The residue that stands out at this site is a tyrosine on one of the target's helices, with leucines, a lysine and arginines close by. The target is archaeal small ribosomal subunit protein uS15, and the binder is a 63-residue minibinder. Every structure here is computed, and each verdict on binding comes from a prediction of the interface, not an experiment.

Target: MARMHSKKRGKSGSKKPTTREVPDWVEFAPADVEKMVVDLGNKGMSSATIGMILRDEHGIPSVKNICKKGVTKVLTTGGVKIEYPEDLMSLIKKAVGMRKHITKNNKDASNKTKLVHVESKIRRLVLYYTRVGRLPADWKYNPEQAALIVK

Starting binder: SSEAYELVYILMMMAWDVAEEDEDDESARRLLRAIDRFFENDGNEEDFERVLEAAREFFEDNQ

A model of the two together, with the target as the first chain:
Amino acid sequence: MARMHSKKRGKSGSKKPTTREVPDWVEFAPADVEKMVVDLGNKGMSSATIGMILRDEHGIPSVKNICKKGVTKVLTTGGVKIEYPEDLMSLIKKAVGMRKHITKNNKDASNKTKLVHVESKIRRLVLYYTRVGRLPADWKYNPEQAALIVK
Amino acid sequence: SSEAYELVYILMMMAWDVAEEDEDDESARRLLRAIDRFFENDGNEEDFERVLEAAREFFEDNQ
Repeated sequence: MARMHSKKRGKSGSKKPTTREVPDWVEFAPADVEKMVVDLGNKGMSSATIGMILRDEHGIPSVKNICKKGVTKVLTTGGVKIEYPEDLMSLIKKAVGMRKHITKNNKDASNKTKLVHVESKIRRLVLYYTRVGRLPADWKYNPEQAALIVK
Repeated sequence: SSEAYELVYILMMMAWDVAEEDEDDESARRLLRAIDRFFENDGNEEDFERVLEAAREFFEDNQ
């Protein structure tokens, strides 16, 4: 009987049953929703709190369905600064510098291997910090956008 | 649990220090792989026990 009796209750806390048809809340343009998210983030509210406010006070059930990107990505695109732990920031700065060097010296296999190791450390720290709540749970490391984070 | 994540973070830092000095250190690589699995599976108890087992071998090798 290795089978699981466990009743997975459908699920909760994930996505609402979303739809691809155009909903009535279309009157909120994606740019308007993004502005609301950025304004709330500049006041220091967490992404979870922002989602709740938009849903409860403005009738916006899902930022991702309207804006095609999550609350965290809207915040960073809109210039809201996330406070990064210093150990993570140091590794990201190192990776950015190594990518610039490798772009100019494409044949340097040793530095390519070292970059892989540094980015592996970055991904591990991101997993740690998202699990303990120091970073937003949907935060992802993107090497192409990393230079914007460090400067 | 929060305590488990904090211990794993410390172990990860120690393993990284050894691996930067000696990339071929097998016990540090094994510990880092166990830590990866612990993170990927959202910190379950079985993976945490494997981290502890790998950590014991790591400390025996790198006192």

That tyrosine is the target's Y128. Swaps always refer to the binder, and each variant is compared with the current lead, initially the starting design, which has no reliably modelled binding position.

## Variant 1: E40L

E40 is on binder helix 2, with no contacts we can trust yet. Swapping it for leucine leaves predicted affinity about the same. The model still cannot place the binder confidently, so the swap is dropped.

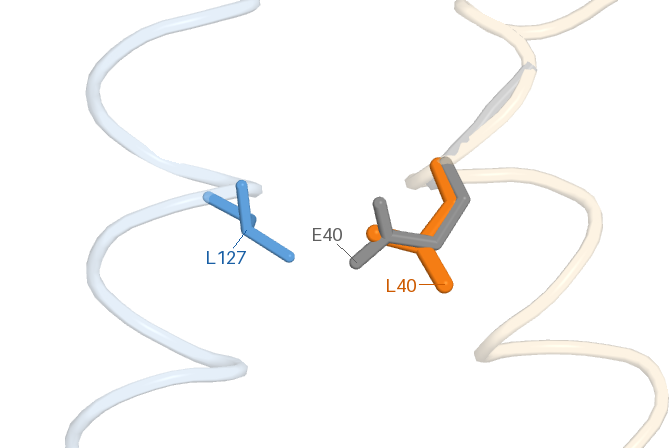
E40L near target L127, with the old binder overlaid on the new pose; old side chains are gray, new ones orange and target residues blue. Throughout, dashed lines are the polar contacts of just the one model drawn; only those that persist from model to model count as bonds in the text.

## Variant 2: E20D

This shortens an acidic side chain on helix 1, again with no known partner. Predicted affinity increases, making this the current lead. The binder now has a defined pose, with D20 forming a salt bridge to target K121. Both acids carry the same charge, so the shorter one probably positions it better.

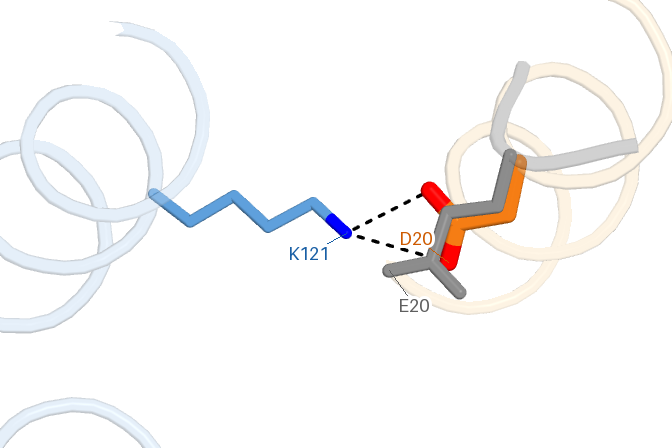
E20D with target K121.

## Variant 3: Y5F and Y9N

On helix 1, Y5 rests against target Y128, R131 and V132, while Y9 hydrogen-bonds to target D87 and contacts L125 and Y128. Together, the swaps are expected to reduce affinity sharply. The pose becomes uncertain again. One swap removes a hydroxyl and the other a whole ring, and this variant cannot separate their effects.

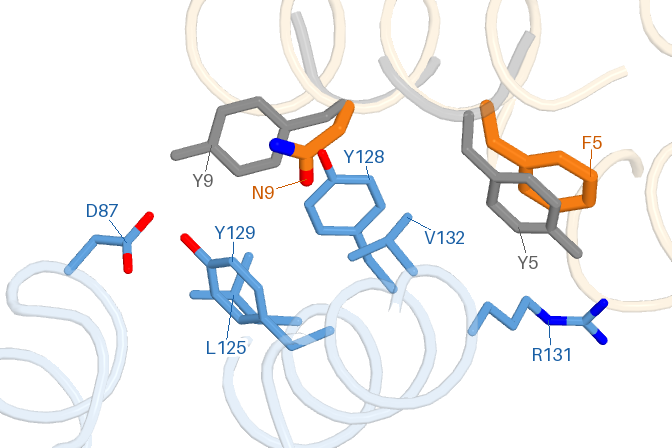
Y5F and Y9N with target D87, L125, Y128, Y129, R131 and V132.

## Variant 4: Y9F

Here Y9 keeps its ring and loses only the hydroxyl that can bond to target D87. Predicted affinity decreases steeply, and no dependable pose remains. That hydrogen bond probably anchors helix 1, which would also fit the previous variant, since asparagine is much shorter than tyrosine.

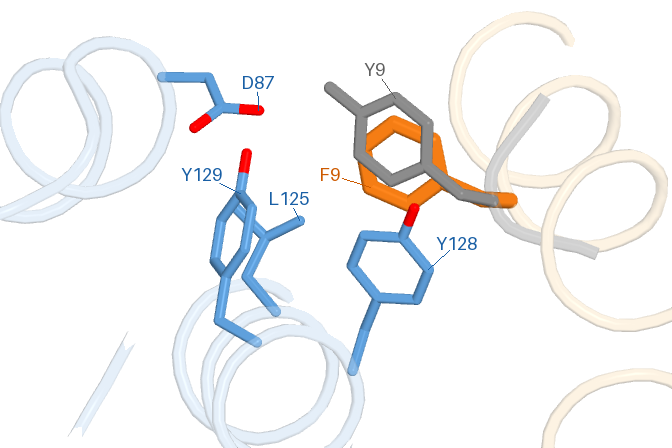
Y9F with target D87, L125, Y128 and Y129.

## Variant 5: F39L

F39, on helix 2, lies against target L127 and Y128. Leucine here is expected to enhance affinity greatly, and joins D20 in the current lead. L39 keeps both contacts and adds a backbone hydrogen bond to target R131. Binder Y5 gains a backbone hydrogen bond to Y128, M12 reaches Y128 and L32 reaches R124, although W16 leaves L125. The smaller side chain seems to let both helices settle closer.

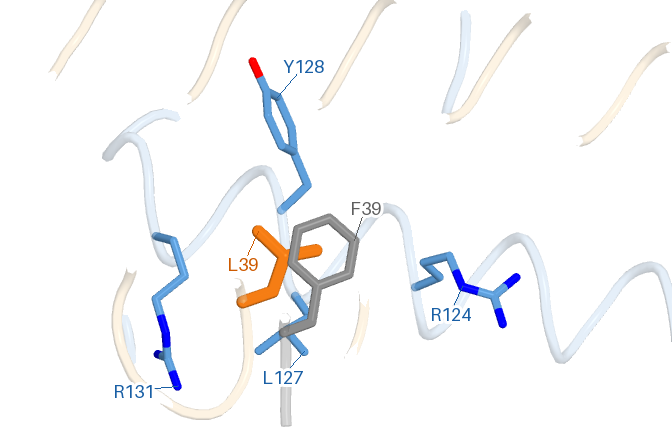
F39L with target R124, L127, Y128 and R131.

## Variant 6: L39V

Valine shortens the side chain that touches target L127 and Y128. Predicted affinity decreases. V39 contacts L127 and R131 and keeps the backbone bond, but misses Y128, and binder M12 loses target R124. Binder D42 gains contact with R131, yet valine appears too short to fill the space.

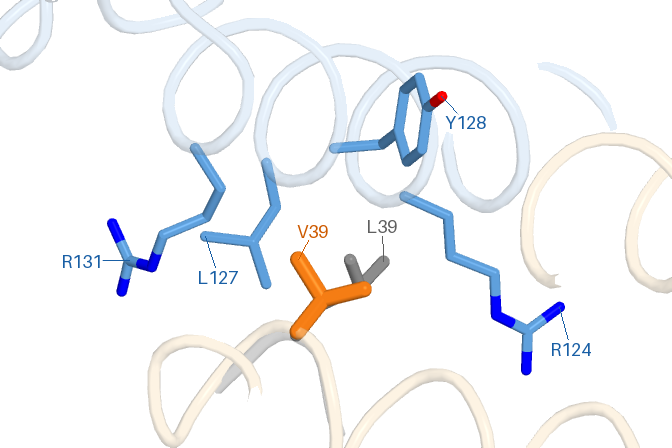
L39V with target R124, L127, Y128 and R131.

## Variant 7: L39H

Histidine puts a polar ring where L39 meets target L127 and Y128. The expected result is a large reduction in affinity. H39 retains leucine's contacts, but binder Y5 loses its backbone bond to Y128 and M12 comes off that residue, while W16 returns to L125. This reverses much of the shift seen with F39L, suggesting that rings fit poorly here, and burying a polar one may cost extra.

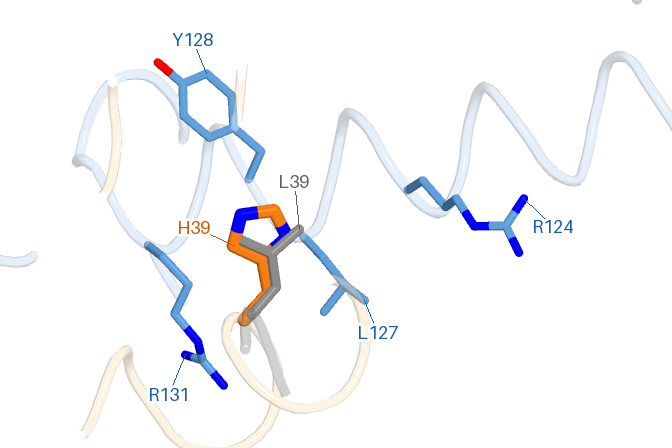
L39H with target R124, L127, Y128 and R131.

## Variant 8: E23P

E23, in the loop after helix 1, hydrogen-bonds to target H117. With proline, predicted affinity is essentially unchanged, and the lead stays. P23 has no lasting target contact, so this bond at the edge probably adds little.

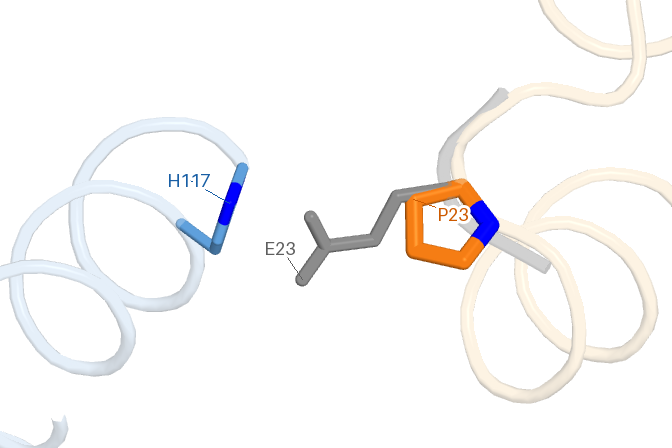
E23P with target H117.

## Variant 9: W16V

W16, on helix 1, lies against target K121 and R124. Valine is expected to reduce affinity. It touches only K121, presumably because it is too small to span the hydrocarbon stems of both basic side chains.

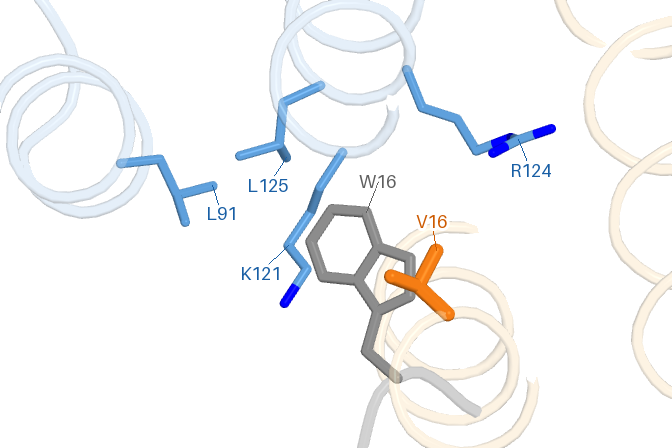
W16V with target L91, K121, R124 and L125.

## Variant 10: D20H

This replaces the acid paired with target K121, and predicted affinity decreases. H20 finds no steady partner, and binder E40 loses a backbone hydrogen bond to target R131. The missing negative charge is the likely cause.

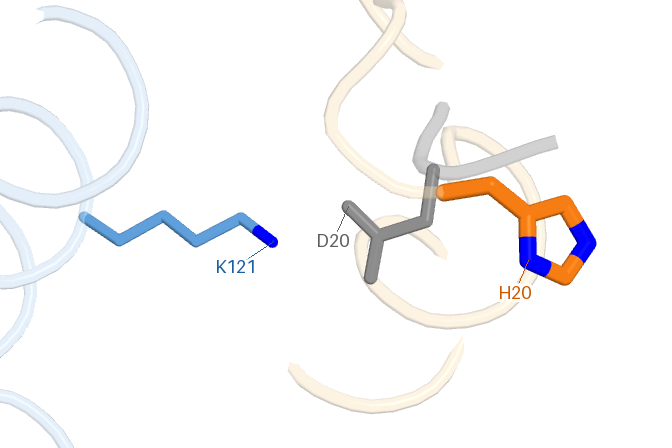
D20H with target K121.

## Variant 11: W16Y and L32F

W16 touches target K121 and R124, and L32 meets R124 from helix 2. The pair makes little difference to predicted affinity and is not kept. Y16 contacts K121 and hydrogen-bonds to its backbone and to R124. F32 stays on R124, joined by binder I35, but binder Y5 loses its backbone bond to Y128. Gains and losses may simply cancel.

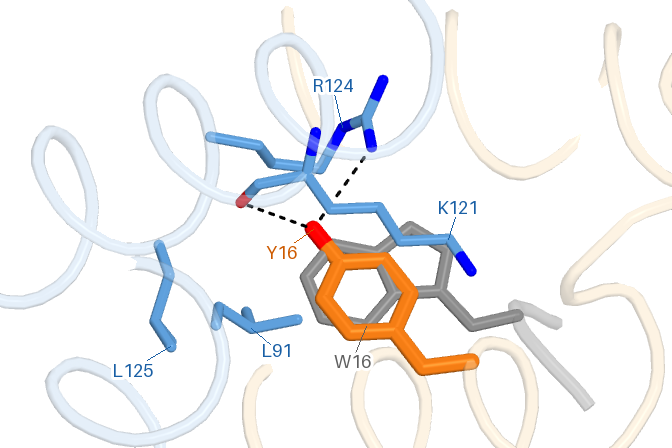
W16Y with target L91, K121, R124 and L125.

## Variant 12: Y5V

Y5 covers target Y128, R131 and V132 and has a backbone hydrogen bond to Y128. Valine is expected to reduce affinity substantially. V5 still touches Y128 and V132 but loses R131 and the hydrogen bond, and binder E40 loses its backbone bond to R131. Binder W16 regains L125. A short, branched side chain probably seats this end of the helix less well than a ring.

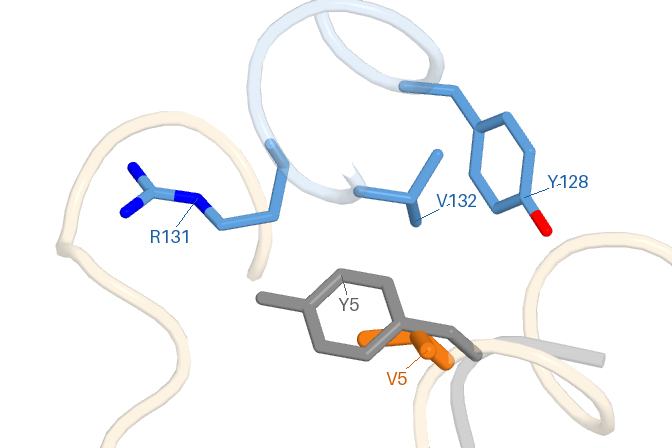
Y5V with target Y128, R131 and V132.

## Variant 13: Y5H and W16F

Both rings shrink: Y5, beside target Y128, R131 and V132, and W16, beside K121 and R124. Predicted affinity increases, and both swaps enter the current lead. H5 keeps the backbone bond to Y128 but packs only against V132, while F16 keeps both of tryptophan's partners. Binder M13 now reaches target L125, L39 presses on R131, and E40 trades its R131 bond for contact with L127. Smaller rings may allow a snugger fit, though neither swap can be credited alone.

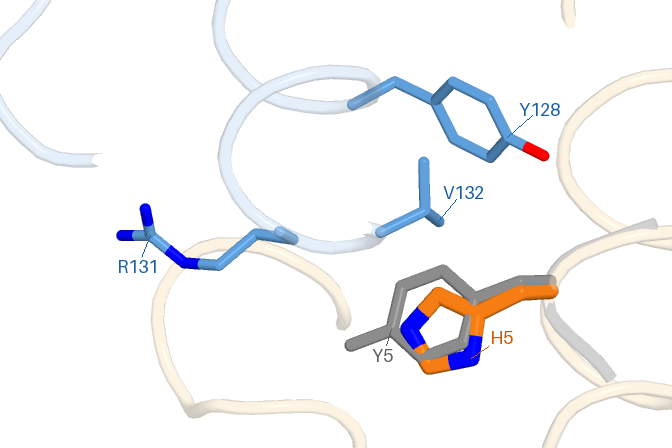
Y5H with target Y128, R131 and V132.

## Variant 14: L32E

L32 sits against target R124, and the swap makes it acidic. This is expected to reduce affinity. E32 keeps the contact and even forms a salt bridge with R124, but binder M13 loses L125 and E40 loses L127. The charge pair apparently does not repay the lost packing and the cost of shedding water.

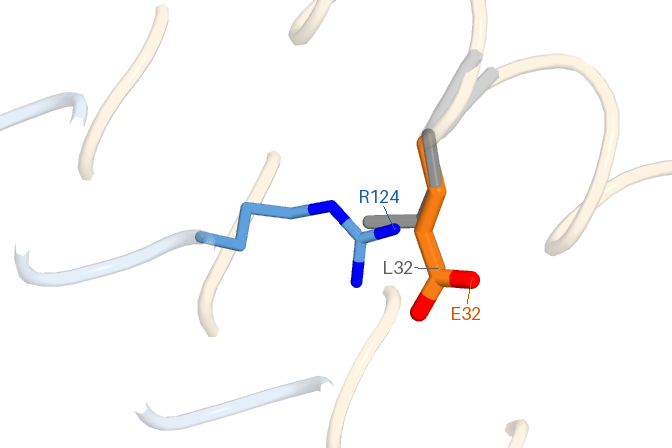
L32E with target R124.

## Variant 15: S2P and A28L

Neither S2, at the start of helix 1, nor A28, on helix 2, touches the target consistently. Predicted affinity decreases. The new residues make no steady contact either, but binder H5 loses its bond to Y128, M13 leaves L125 and L39 leaves R131, while F16 gains L125. The effect looks indirect.

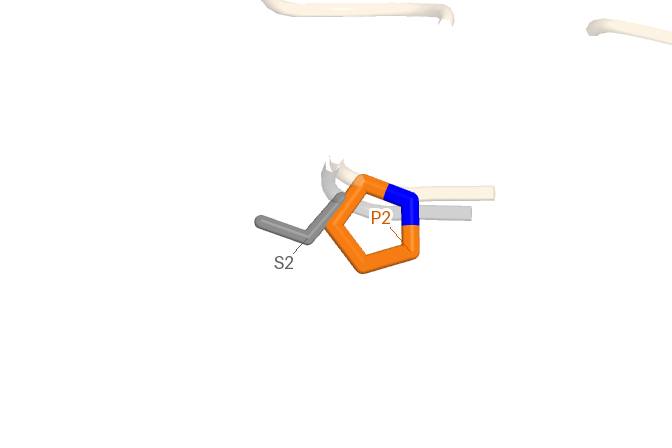
S2P, with no target residue close enough to draw.

## Variant 16: A19L and E23P

A19, on helix 1, has no regular target partner, while E23 touches and hydrogen-bonds to target H117. Predicted affinity holds roughly level, so neither swap is kept. L19 makes no steady contact and P23 only grazes H117, again suggesting that the loop's bond is dispensable.

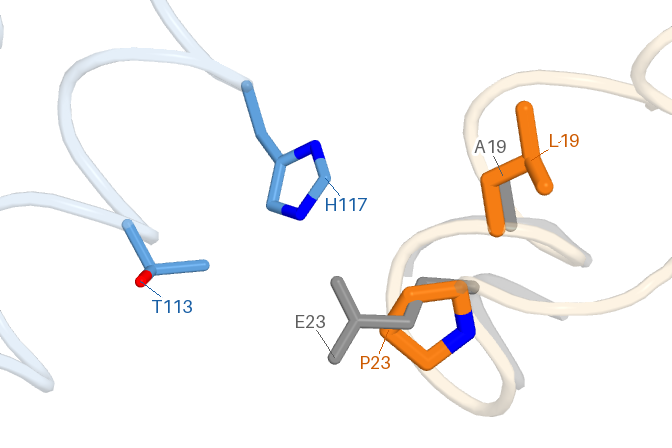
E23P and A19L with target T113 and H117.

## Variant 17: A28L

Now A28, which has no lasting target contact, is swapped alone. Leucine is expected to reduce affinity, so variant 15's decline need not involve S2P. L28 stays off the target, yet binder H5 loses its bond to Y128, L39 leaves R131 and E40 leaves L127. The extra bulk may shift the binder's helices, but the contacts do not establish why.

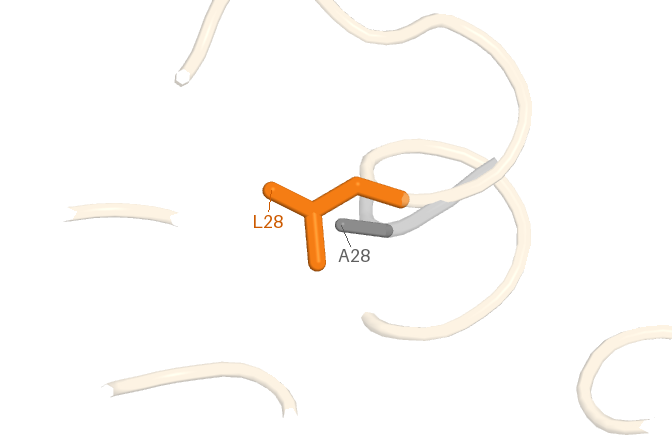
A28L, with no target residue close enough to draw.

## Variant 18: A19L

This time only A19 changes, at a position with no consistent target contact. No real change in affinity is expected, and the lead stays. L19 also finds no partner, so its added bulk probably goes unused.

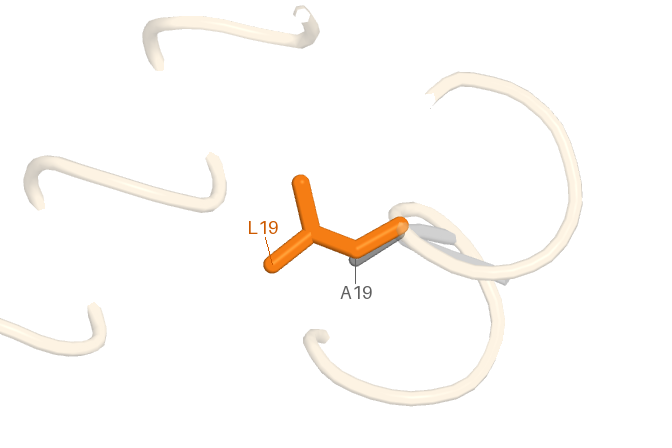
A19L, with no target residue close enough to draw.

## What this target wants

The best design is variant 13, carrying Y5H, W16F, E20D and F39L. Its interface is modelled confidently, and its predicted affinity is far above that of the start.

Final binder: SSEAHELVYILMMMAFDVADEDEDDESARRLLRAIDRFLENDGNEEDFERVLEAAREFFEDNQ

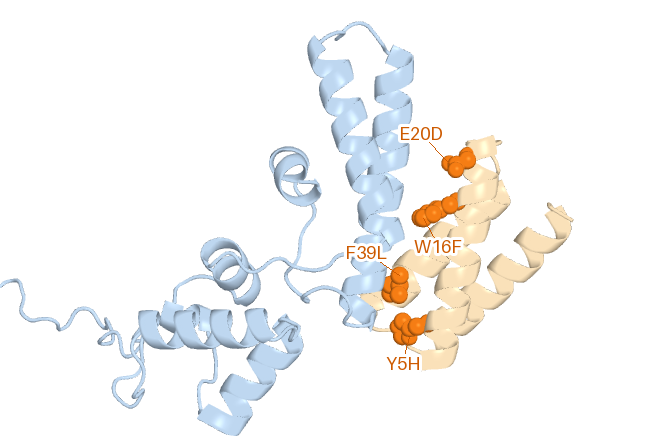
The final complex, with the target pale blue, the binder pale orange and side chains that differ from the start as orange spheres.

The predictions favor a close fit around target Y128. Binder position 9 wants tyrosine, whose hydroxyl can reach target D87. Position 39 wants leucine against L127, Y128 and R131, where valine seems too short and rings fit worse. Position 5 does well with histidine or tyrosine beside V132, and binder M12 and M13 add packing on Y128 and L125.

Along the target's basic stretch, the models prefer an aromatic ring at position 16 across K121 and R124, aspartate at 20 paired with K121, and a hydrophobic residue at 32 against R124. Binder D36 and D42 form salt bridges with R124 and R131, though neither is tested by a swap. Positions 19 and 23 tolerate the changes tried.

The predictions argue against removing the Y9 hydroxyl, putting valine at 5, 16 or 39, burying histidine at 39, giving up the acid at 20, introducing one at 32, or enlarging A28 to leucine.